Designing a nanobody against a RelE/ParE family toxin

How does a binder grip a surface that mixes oily side chains with charged ones? Nonpolar groups favor close, dry contact, while charged groups give up their water reluctantly unless a polar partner replaces it. This is the problem posed by a largely helical, glutamate-rich site on a type II toxin-antitoxin system RelE/ParE family toxin from Flexithrix dorotheae. Nothing here is measured: all structures and binding effects are computational predictions.

Target: MELYQVIFSHKAFEDVQEAVEWYEEQKQGLGIEFTLKLEEAKVLLESNPELYRKVEAEIRKMSLKKFPYALFYEIDEPAREVGIIAVLHHKRGPEVFKKRLKLE

Starting nanobody: QVQLVETGGGLVQAGGSLRLSCATSGFIFELFNMGWYRQAPGKERELVASISRSGRTNYADSVKGRFTISRDNAKNTISLEMNSLKPDDTAVYYCNIVLRGGGPLDNWGQGTQVTVSS

Computed backbone of the complex, before any changes:
């Protein structure tokens, strides 16, 4: 069974760095747990990226376990790639995500 | 489980060389800057080398020109080539994530002992 390659955009990378740093500021070890849940999400997207519904055009949303964050991604089926566009807190996610779509 | 496993330490004479390796798991390696820290007995842990996700490196003045950090995103590893070793380099060496603010995550491996004899 061929897996999808999951690729984070530069802005998605920045989202992750901000989240990890914020959680470590709240409590030592929470940033570590965030990275673990994010890796679990990546593994799920590598095998079954189509399980989660589209929220805007071809962009899909997957909520993270335990944390109020979601991954926003698109699937490139010919390339078998999953592009992570954003990793955002649910309160800020809709506005930031829409701005990224308009600029991309 | 986030894991960091350091290897490659040992006893070496001054002027000698060692190569340290760090195997990682439990996080998406390519998303993070990485670094090598060291801690001598009775001292605080200090960052000696870092490498960004794009490959940019930075070094403490005490090791600049002697140590080289590298990363392999395919293997989820970082390495530290240590040349021209001095007794002052004696320490336990650790790898970790380096956050944008410069601090590590509070999750450490066992480290690897480097001892440089005169």
């Amino acid at each position: 069974m061929e897996l999808y390659q999951v690729i984070f955009s530069h802005k998605a990378f920045e989202d992750v760095q901000e989240a990890v740093e914020w959680y470590e500021e709240q409590k030592q070890g929470l940033g570590i747990e965030f990275t673990l849940k994010l890796e679990e999400a990546k593994v799920l997207l590598e095998s079954n990226p189509e399980l989660y519904r589209k929220v805007e055009a071809e962009i899909r949303k997957m909520s993270l376990k335990k944390f109020p964050y979601a991954l926003f991604y698109e699937i490139d089926e010919p390339a078998r790639e999953v592009g992570i566009i954003a990793v955002l807190h649910h309160k800020r996610g809709p506005e930031v995500f829409k701005k990224r779509l308009k600029l991309e | 489980q986030v894991q960091l496993v350091e290897t490659g330490g040992g006893l070496v004479q001054a002027g000698g060389s060692l190569r340290l390796s760090c195997a990682t798991s439990g996080f998406i390696f390519e998303l993070f800057n990485m670094g090598w820290y060291r801690q001598a007995p009775g001292k605080e842990r200090e960052l000696v080398a870092s490498i960004s996700r794009s490959g940019r490196t930075n070094y403490a003045d005490s090791v600049k020109g002697r140590f080289t950090i590298s990363r392999d995103n395919a293997k989820n590893t970082i390495s530290l080539e240590m040349n021209s070793l001095k007794p002052d380099d004696t320490a336990v060496y650790y790898c970790n994530i380096v956050l944008r603010g410069g601090g590590p995550l509070d999750n450490w491996g066992q480290g690897t002992q480097v001892t440089v004899s005169s």

Residues are numbered sequentially along each chain, not by an antibody scheme. The binder meets the site mainly through its CDR1 and CDR3 loops, with contributions from CDR2 and the framework. Each round mutates the running best, initially the starting nanobody, and is judged against it.

Round 1. Problem: What does Phe27Asn do in CDR1? Solution: It brings a predicted loss. Phe27 hydrogen-bonds to the target's Glu39 through its backbone, which asparagine could also do, yet the variant has no reliable pose. The ring may help shape the loop. The starting design stays.

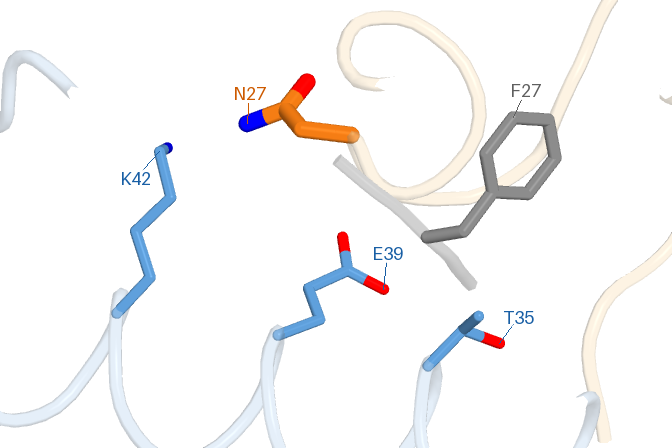
Phe27Asn laid onto the earlier design's pose, with the old side chain gray, the new one orange and the target's Thr35, Glu39 and Lys42 blue. These views use one predicted model apiece and draw its polar contacts as dashes; the discussion ignores those that don't recur across predictions.

Round 2. Problem: How does Gly103Arg/Asp106Gly in CDR3 fare? Solution: The pair gives a predicted gain and is carried forward. Position 103, previously without a steady contact, now grazes the target's Glu24 and Glu25. Position 106 trades contact with the target's Gln28 for a backbone hydrogen bond to Glu24. At the target's Glu21, the binder's Arg100 gains packing while Gly101 loses a backbone hydrogen bond. Adding positive charge and removing negative charge plausibly suits this acidic patch, but neither mutation can take sole credit.

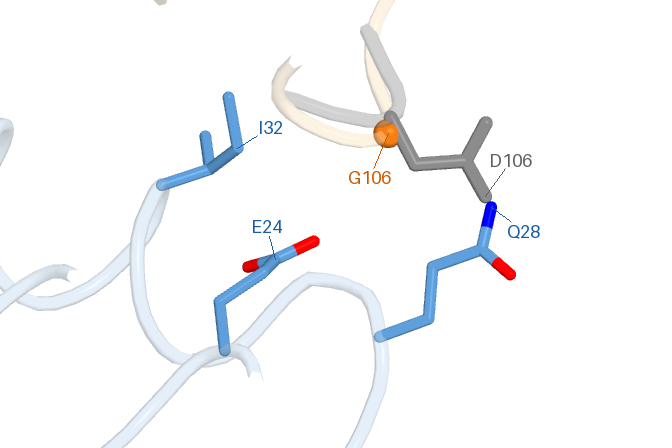
Asp106Gly with the target's Glu24, Gln28 and Ile32.

Round 3. Problem: What follows from Phe27Gly in CDR1? Solution: The mutation is predicted to be harmful and is dropped. The backbone bond to the target's Glu39 survives, but the binder's Ile28 loses the target's Phe8, and its Leu99 loses the target's Glu24. As in round 1, the ring seems to matter indirectly, perhaps by positioning its neighbors.

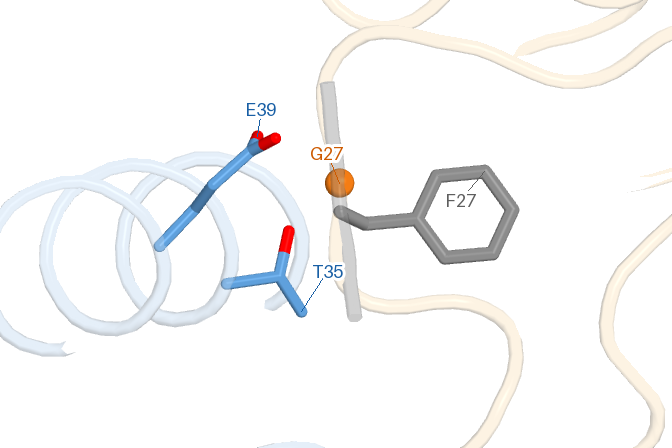
Phe27Gly with the target's Thr35 and Glu39.

Round 4. Problem: What happens with Phe32Ile/Gly106Ser, in CDR1 and CDR3? Solution: A large predicted loss rules the pair out. Before, Phe32 lies against the target's Val16, Val20 and Thr35, and the Gly106 backbone bonds to its Glu24. Afterward, no dependable pose emerges. Isoleucine may cover that surface less well than a ring, and serine may restrict the loop, but this round cannot separate the effects.

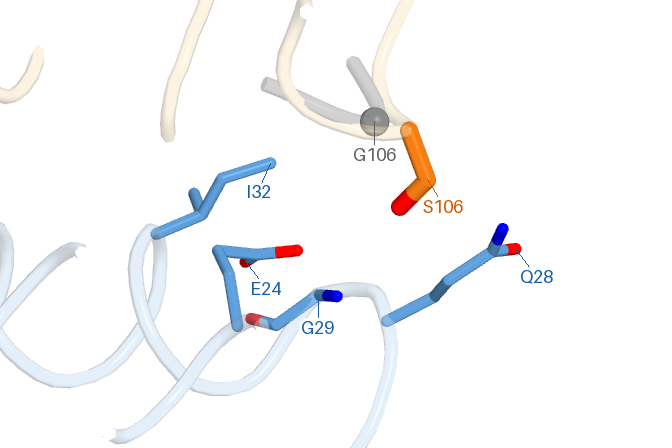
Gly106Ser with the target's Glu24, Gln28, Gly29 and Ile32.

Round 5. Problem: What is the effect of Leu31His/Arg53Ala, in CDR1 and CDR2? Solution: The pair is predicted to be very harmful and is discarded. Leu31 normally sits among the target's Phe8, Phe13 and Val16, while Arg53 rests on Phe13 and hydrogen-bonds to the target's His10. The variant cannot be placed with confidence. A polar ring in an oily hollow and the removal of arginine's long side chain could each be responsible.

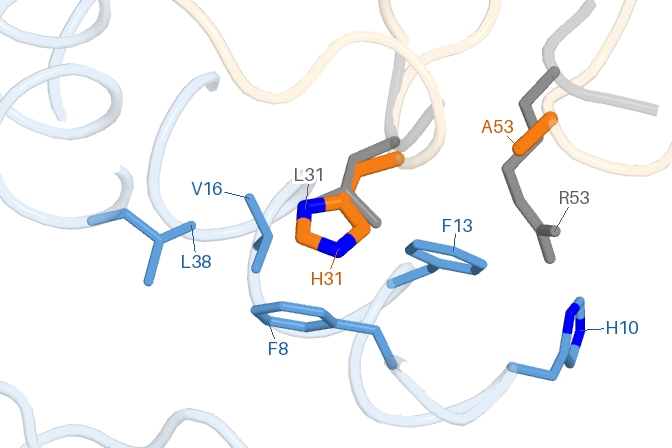
Leu31His/Arg53Ala with the target's Phe8, His10, Phe13, Val16 and Leu38.

Round 6. Problem: How does Leu31Phe in CDR1 compare? Solution: The result is a predicted loss, so leucine stays. The ring reaches the same target residues, Phe8, Phe13 and Val16, but the binder's Leu99 loses contact with the target's Glu24. A bulkier, rigid group may shift how the binder sits, even though its chemistry matches the hollow.

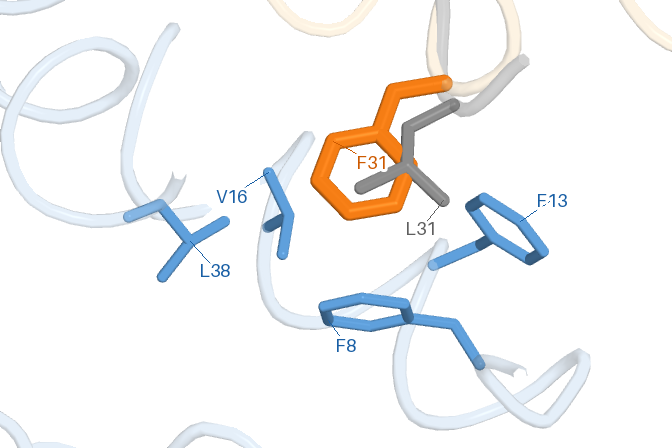
Leu31Phe with the target's Phe8, Phe13, Val16 and Leu38.

Round 7. Problem: What does Arg53Lys do in CDR2? Solution: It is predicted to be harmless, with no clear gain, and the running best keeps arginine. Lysine still leans on the target's Phe13 but lacks the hydrogen bond to His10. That bond appears dispensable when a long, positive side chain remains against the ring.

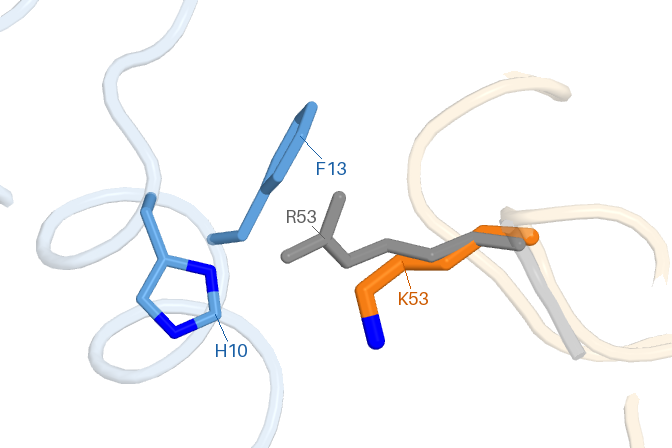
Arg53Lys with the target's His10 and Phe13.

Round 8. Problem: What comes of Arg103Asp in CDR3? Solution: A predicted loss leaves arginine in place. Arginine only brushes the target's Glu24 and Glu25, and aspartate has no steady contact at all. The binder's Leu99 also loses Glu24. Repulsion between like charges is a reasonable explanation, since charge acts even without close contact.

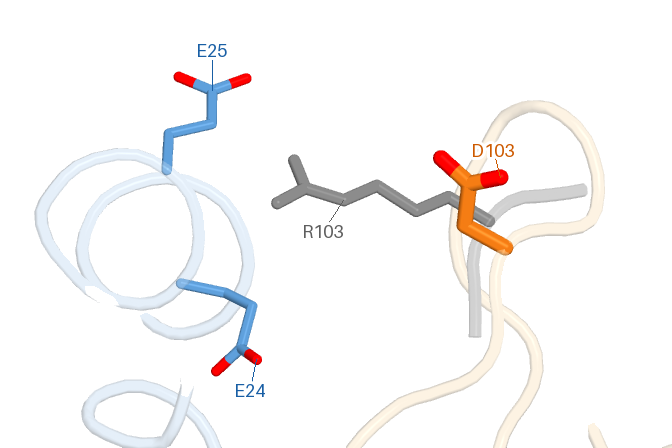
Arg103Asp with the target's Glu24 and Glu25.

Round 9. Problem: How does Phe27Asn/Asn107Leu, in CDR1 and CDR3, turn out? Solution: Together they are predicted to be harmful, and neither is kept. Leu107 touches the target's Ile32, as asparagine does. Position 27 exchanges its backbone bond to the target's Glu39 for a hydrogen bond to Lys42, which also gains a salt bridge with the binder's Glu30. Meanwhile, the binder's Ile28 loses the target's Phe8 and Lys42, and its Leu31 loses the target's Val16. New polar links seem not to repay the lost packing. This fits the earlier results at position 27, though the share of Leu107 is unknown.

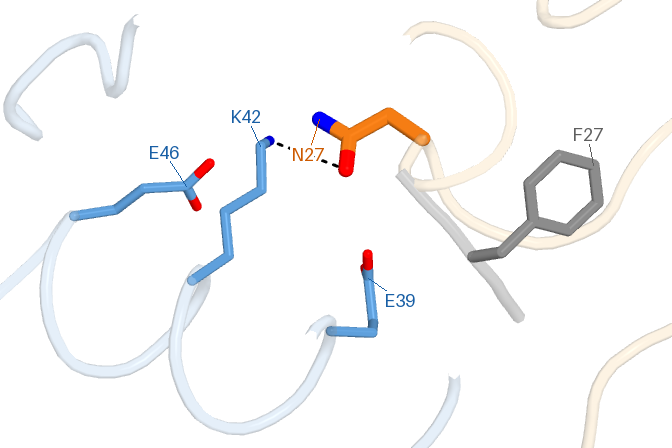
Phe27Asn, with the old binder laid onto the new pose, beside the target's Glu39, Lys42 and Glu46.

Round 10. Problem: What happens with Leu99Tyr in CDR3? Solution: The predicted loss is large, and the mutation is dropped. Leucine lies against the target's Glu21 and Glu24, whose side chains offer nonpolar stems as well as charged tips. With tyrosine, the pose becomes uncertain, perhaps because the ring is too big for the space.

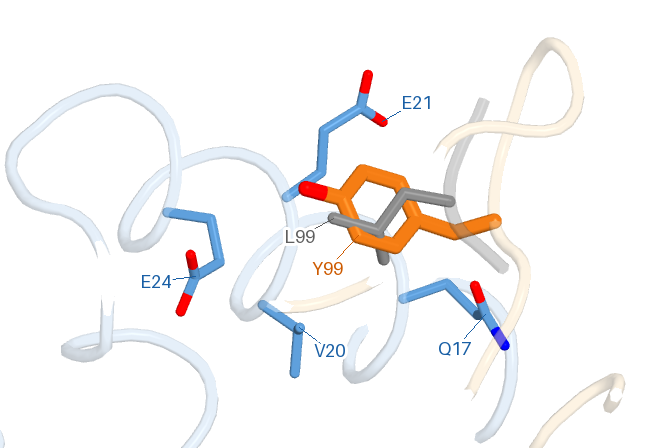
Leu99Tyr with the target's Gln17, Val20, Glu21 and Glu24.

Round 11. Problem: What does Leu105Gly do in CDR3? Solution: It is predicted to be harmful and is not kept. Leucine contacts the target's Glu24 and Ile32, whereas glycine only skims Ile32. Removing the side chain probably leaves nonpolar surface uncovered and loosens the loop.

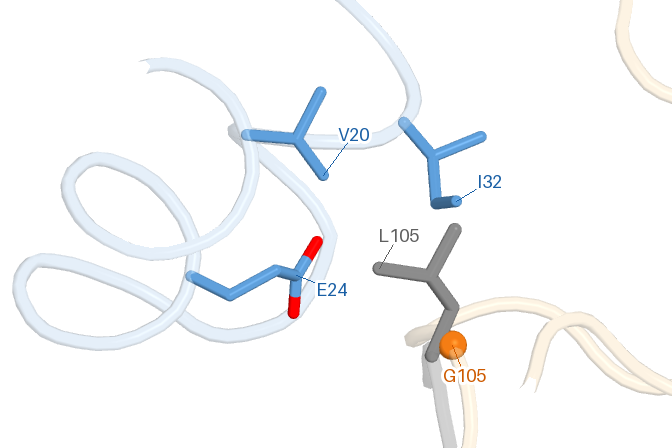
Leu105Gly with the target's Val20, Glu24 and Ile32.

Round 12. Problem: What follows from Leu105Val in CDR3? Solution: A predicted gain makes this the running best. Valine keeps leucine's contacts with the target's Glu24 and Ile32, so contacts alone do not explain the improvement. A compact, branched side chain may fit more neatly while still supplying the packing that glycine lacks.

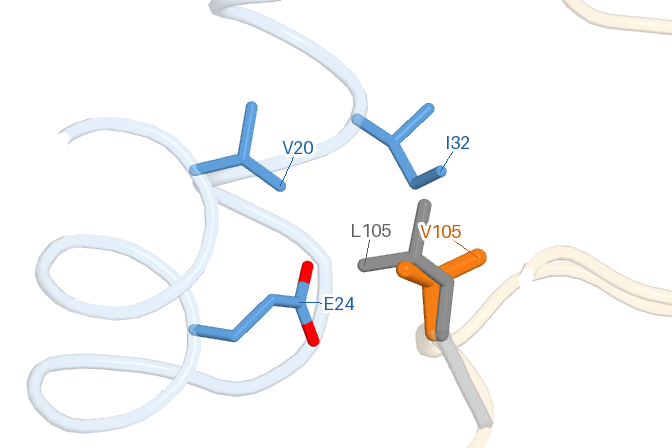
Leu105Val with the target's Val20, Glu24 and Ile32.

Round 13. Problem: How does Asn107His in CDR3 fare? Solution: It is predicted to be helpful and is carried forward. Both residues touch the target's Ile32, and the binder's Phe27 actually loses its backbone bond to the target's Glu39. The flat ring might cover Ile32 better, but the contacts leave the reason open.

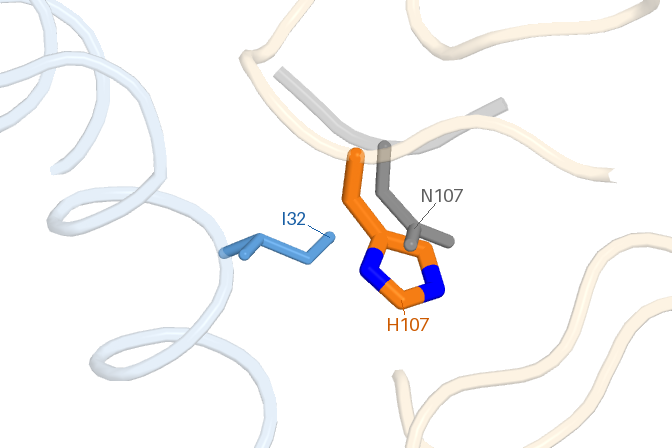
Asn107His with the target's Ile32.

Round 14. Problem: What is the effect of Gly106Ser alone in CDR3? Solution: It gives a predicted loss, so glycine remains. Serine keeps the backbone bond to the target's Glu24, adds another hydrogen bond to it and touches Gln28. The binder's Gly26 and Phe27 gain backbone bonds to the target's Glu39, but framework Val2 loses the target's Leu36. Extra hydrogen bonds evidently need not help, and glycine may allow a better loop shape. The milder loss hints that Phe32Ile contributes in round 4, although the backgrounds differ.

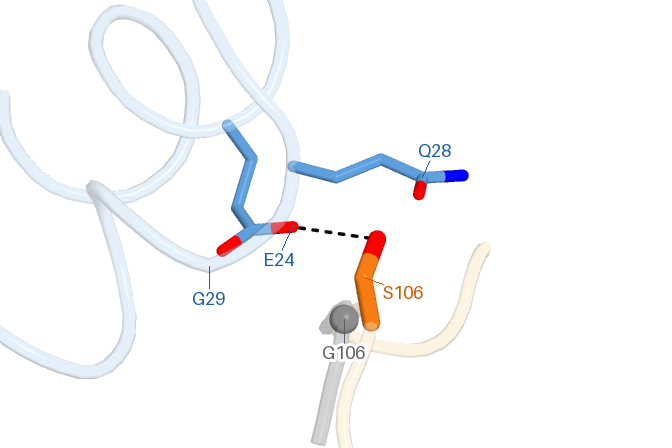
Gly106Ser with the target's Glu24, Gln28 and Gly29.

Round 15. Problem: What comes of Leu99Ala in CDR3? Solution: It is predicted to be very harmful, and leucine stays. Alanine still touches the target's Glu21 but no longer reaches Glu24. Taken with the tyrosine result, this suggests a space that needs filling and tolerates little change in size.

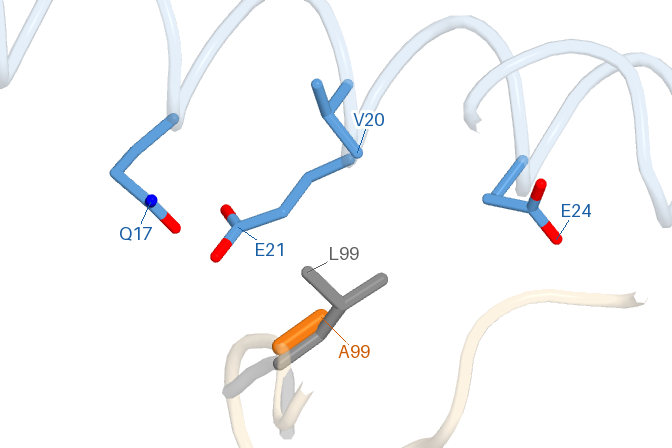
Leu99Ala with the target's Gln17, Val20, Glu21 and Glu24.

Round 16. Problem: How does Leu31Met in CDR1 compare? Solution: The predicted effect is neutral, and the running best is unchanged. Methionine preserves the contacts with the target's Phe8, Phe13 and Val16 and the backbone bond to Gln17, and it also reaches Leu38. Its flexible chain probably adapts to the hollow better than phenylalanine, though the extra reach brings no clear benefit.

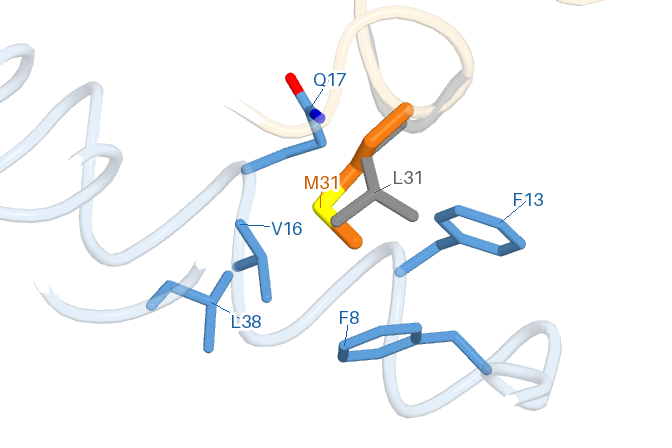
Leu31Met with the target's Phe8, Phe13, Val16, Gln17 and Leu38.

The overall best is the round 13 design, which carries Gly103Arg/Leu105Val/Asp106Gly/Asn107His, all in CDR3. It shows a large predicted gain over the start, and its interface is modelled with confidence.

Final nanobody: QVQLVETGGGLVQAGGSLRLSCATSGFIFELFNMGWYRQAPGKERELVASISRSGRTNYADSVKGRFTISRDNAKNTISLEMNSLKPDDTAVYYCNIVLRGGRPVGHWGQGTQVTVSS

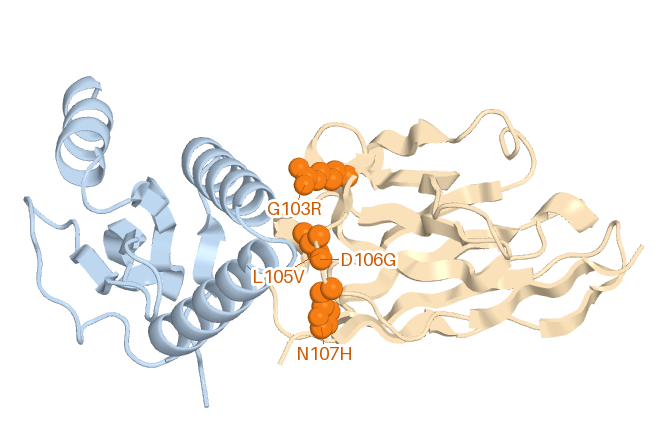
The whole final complex, with the target pale blue, the binder pale orange and the side chains that differ from the start as orange spheres.

What does this target want from a binder? Over its nonpolar patch, the predictions favor leucine or methionine at binder position 31, against the target's Phe8, Phe13 and Val16. The binder's Ile28 and Phe32 cover adjoining surface, though neither is tested alone. Phe27 is worth keeping, apparently for loop shape, and either arginine or lysine serves at position 53.

Along the target's acidic stretch, the predictions favor leucine at binder position 99 and glycine at 106, whose backbone bonds to the target's Glu24. The binder's Arg100, never varied, forms a salt bridge with the target's Glu21, and arginine is preferred over aspartate at 103. Around the target's Ile32, they favor the binder's Val105 and His107, alongside framework Val2.

The predictions argue against aromatic bulk at binder positions 31 and 99, stripping the side chain at 27, 99 or 105, placing negative charge at 103, and trading nonpolar packing for extra hydrogen bonds.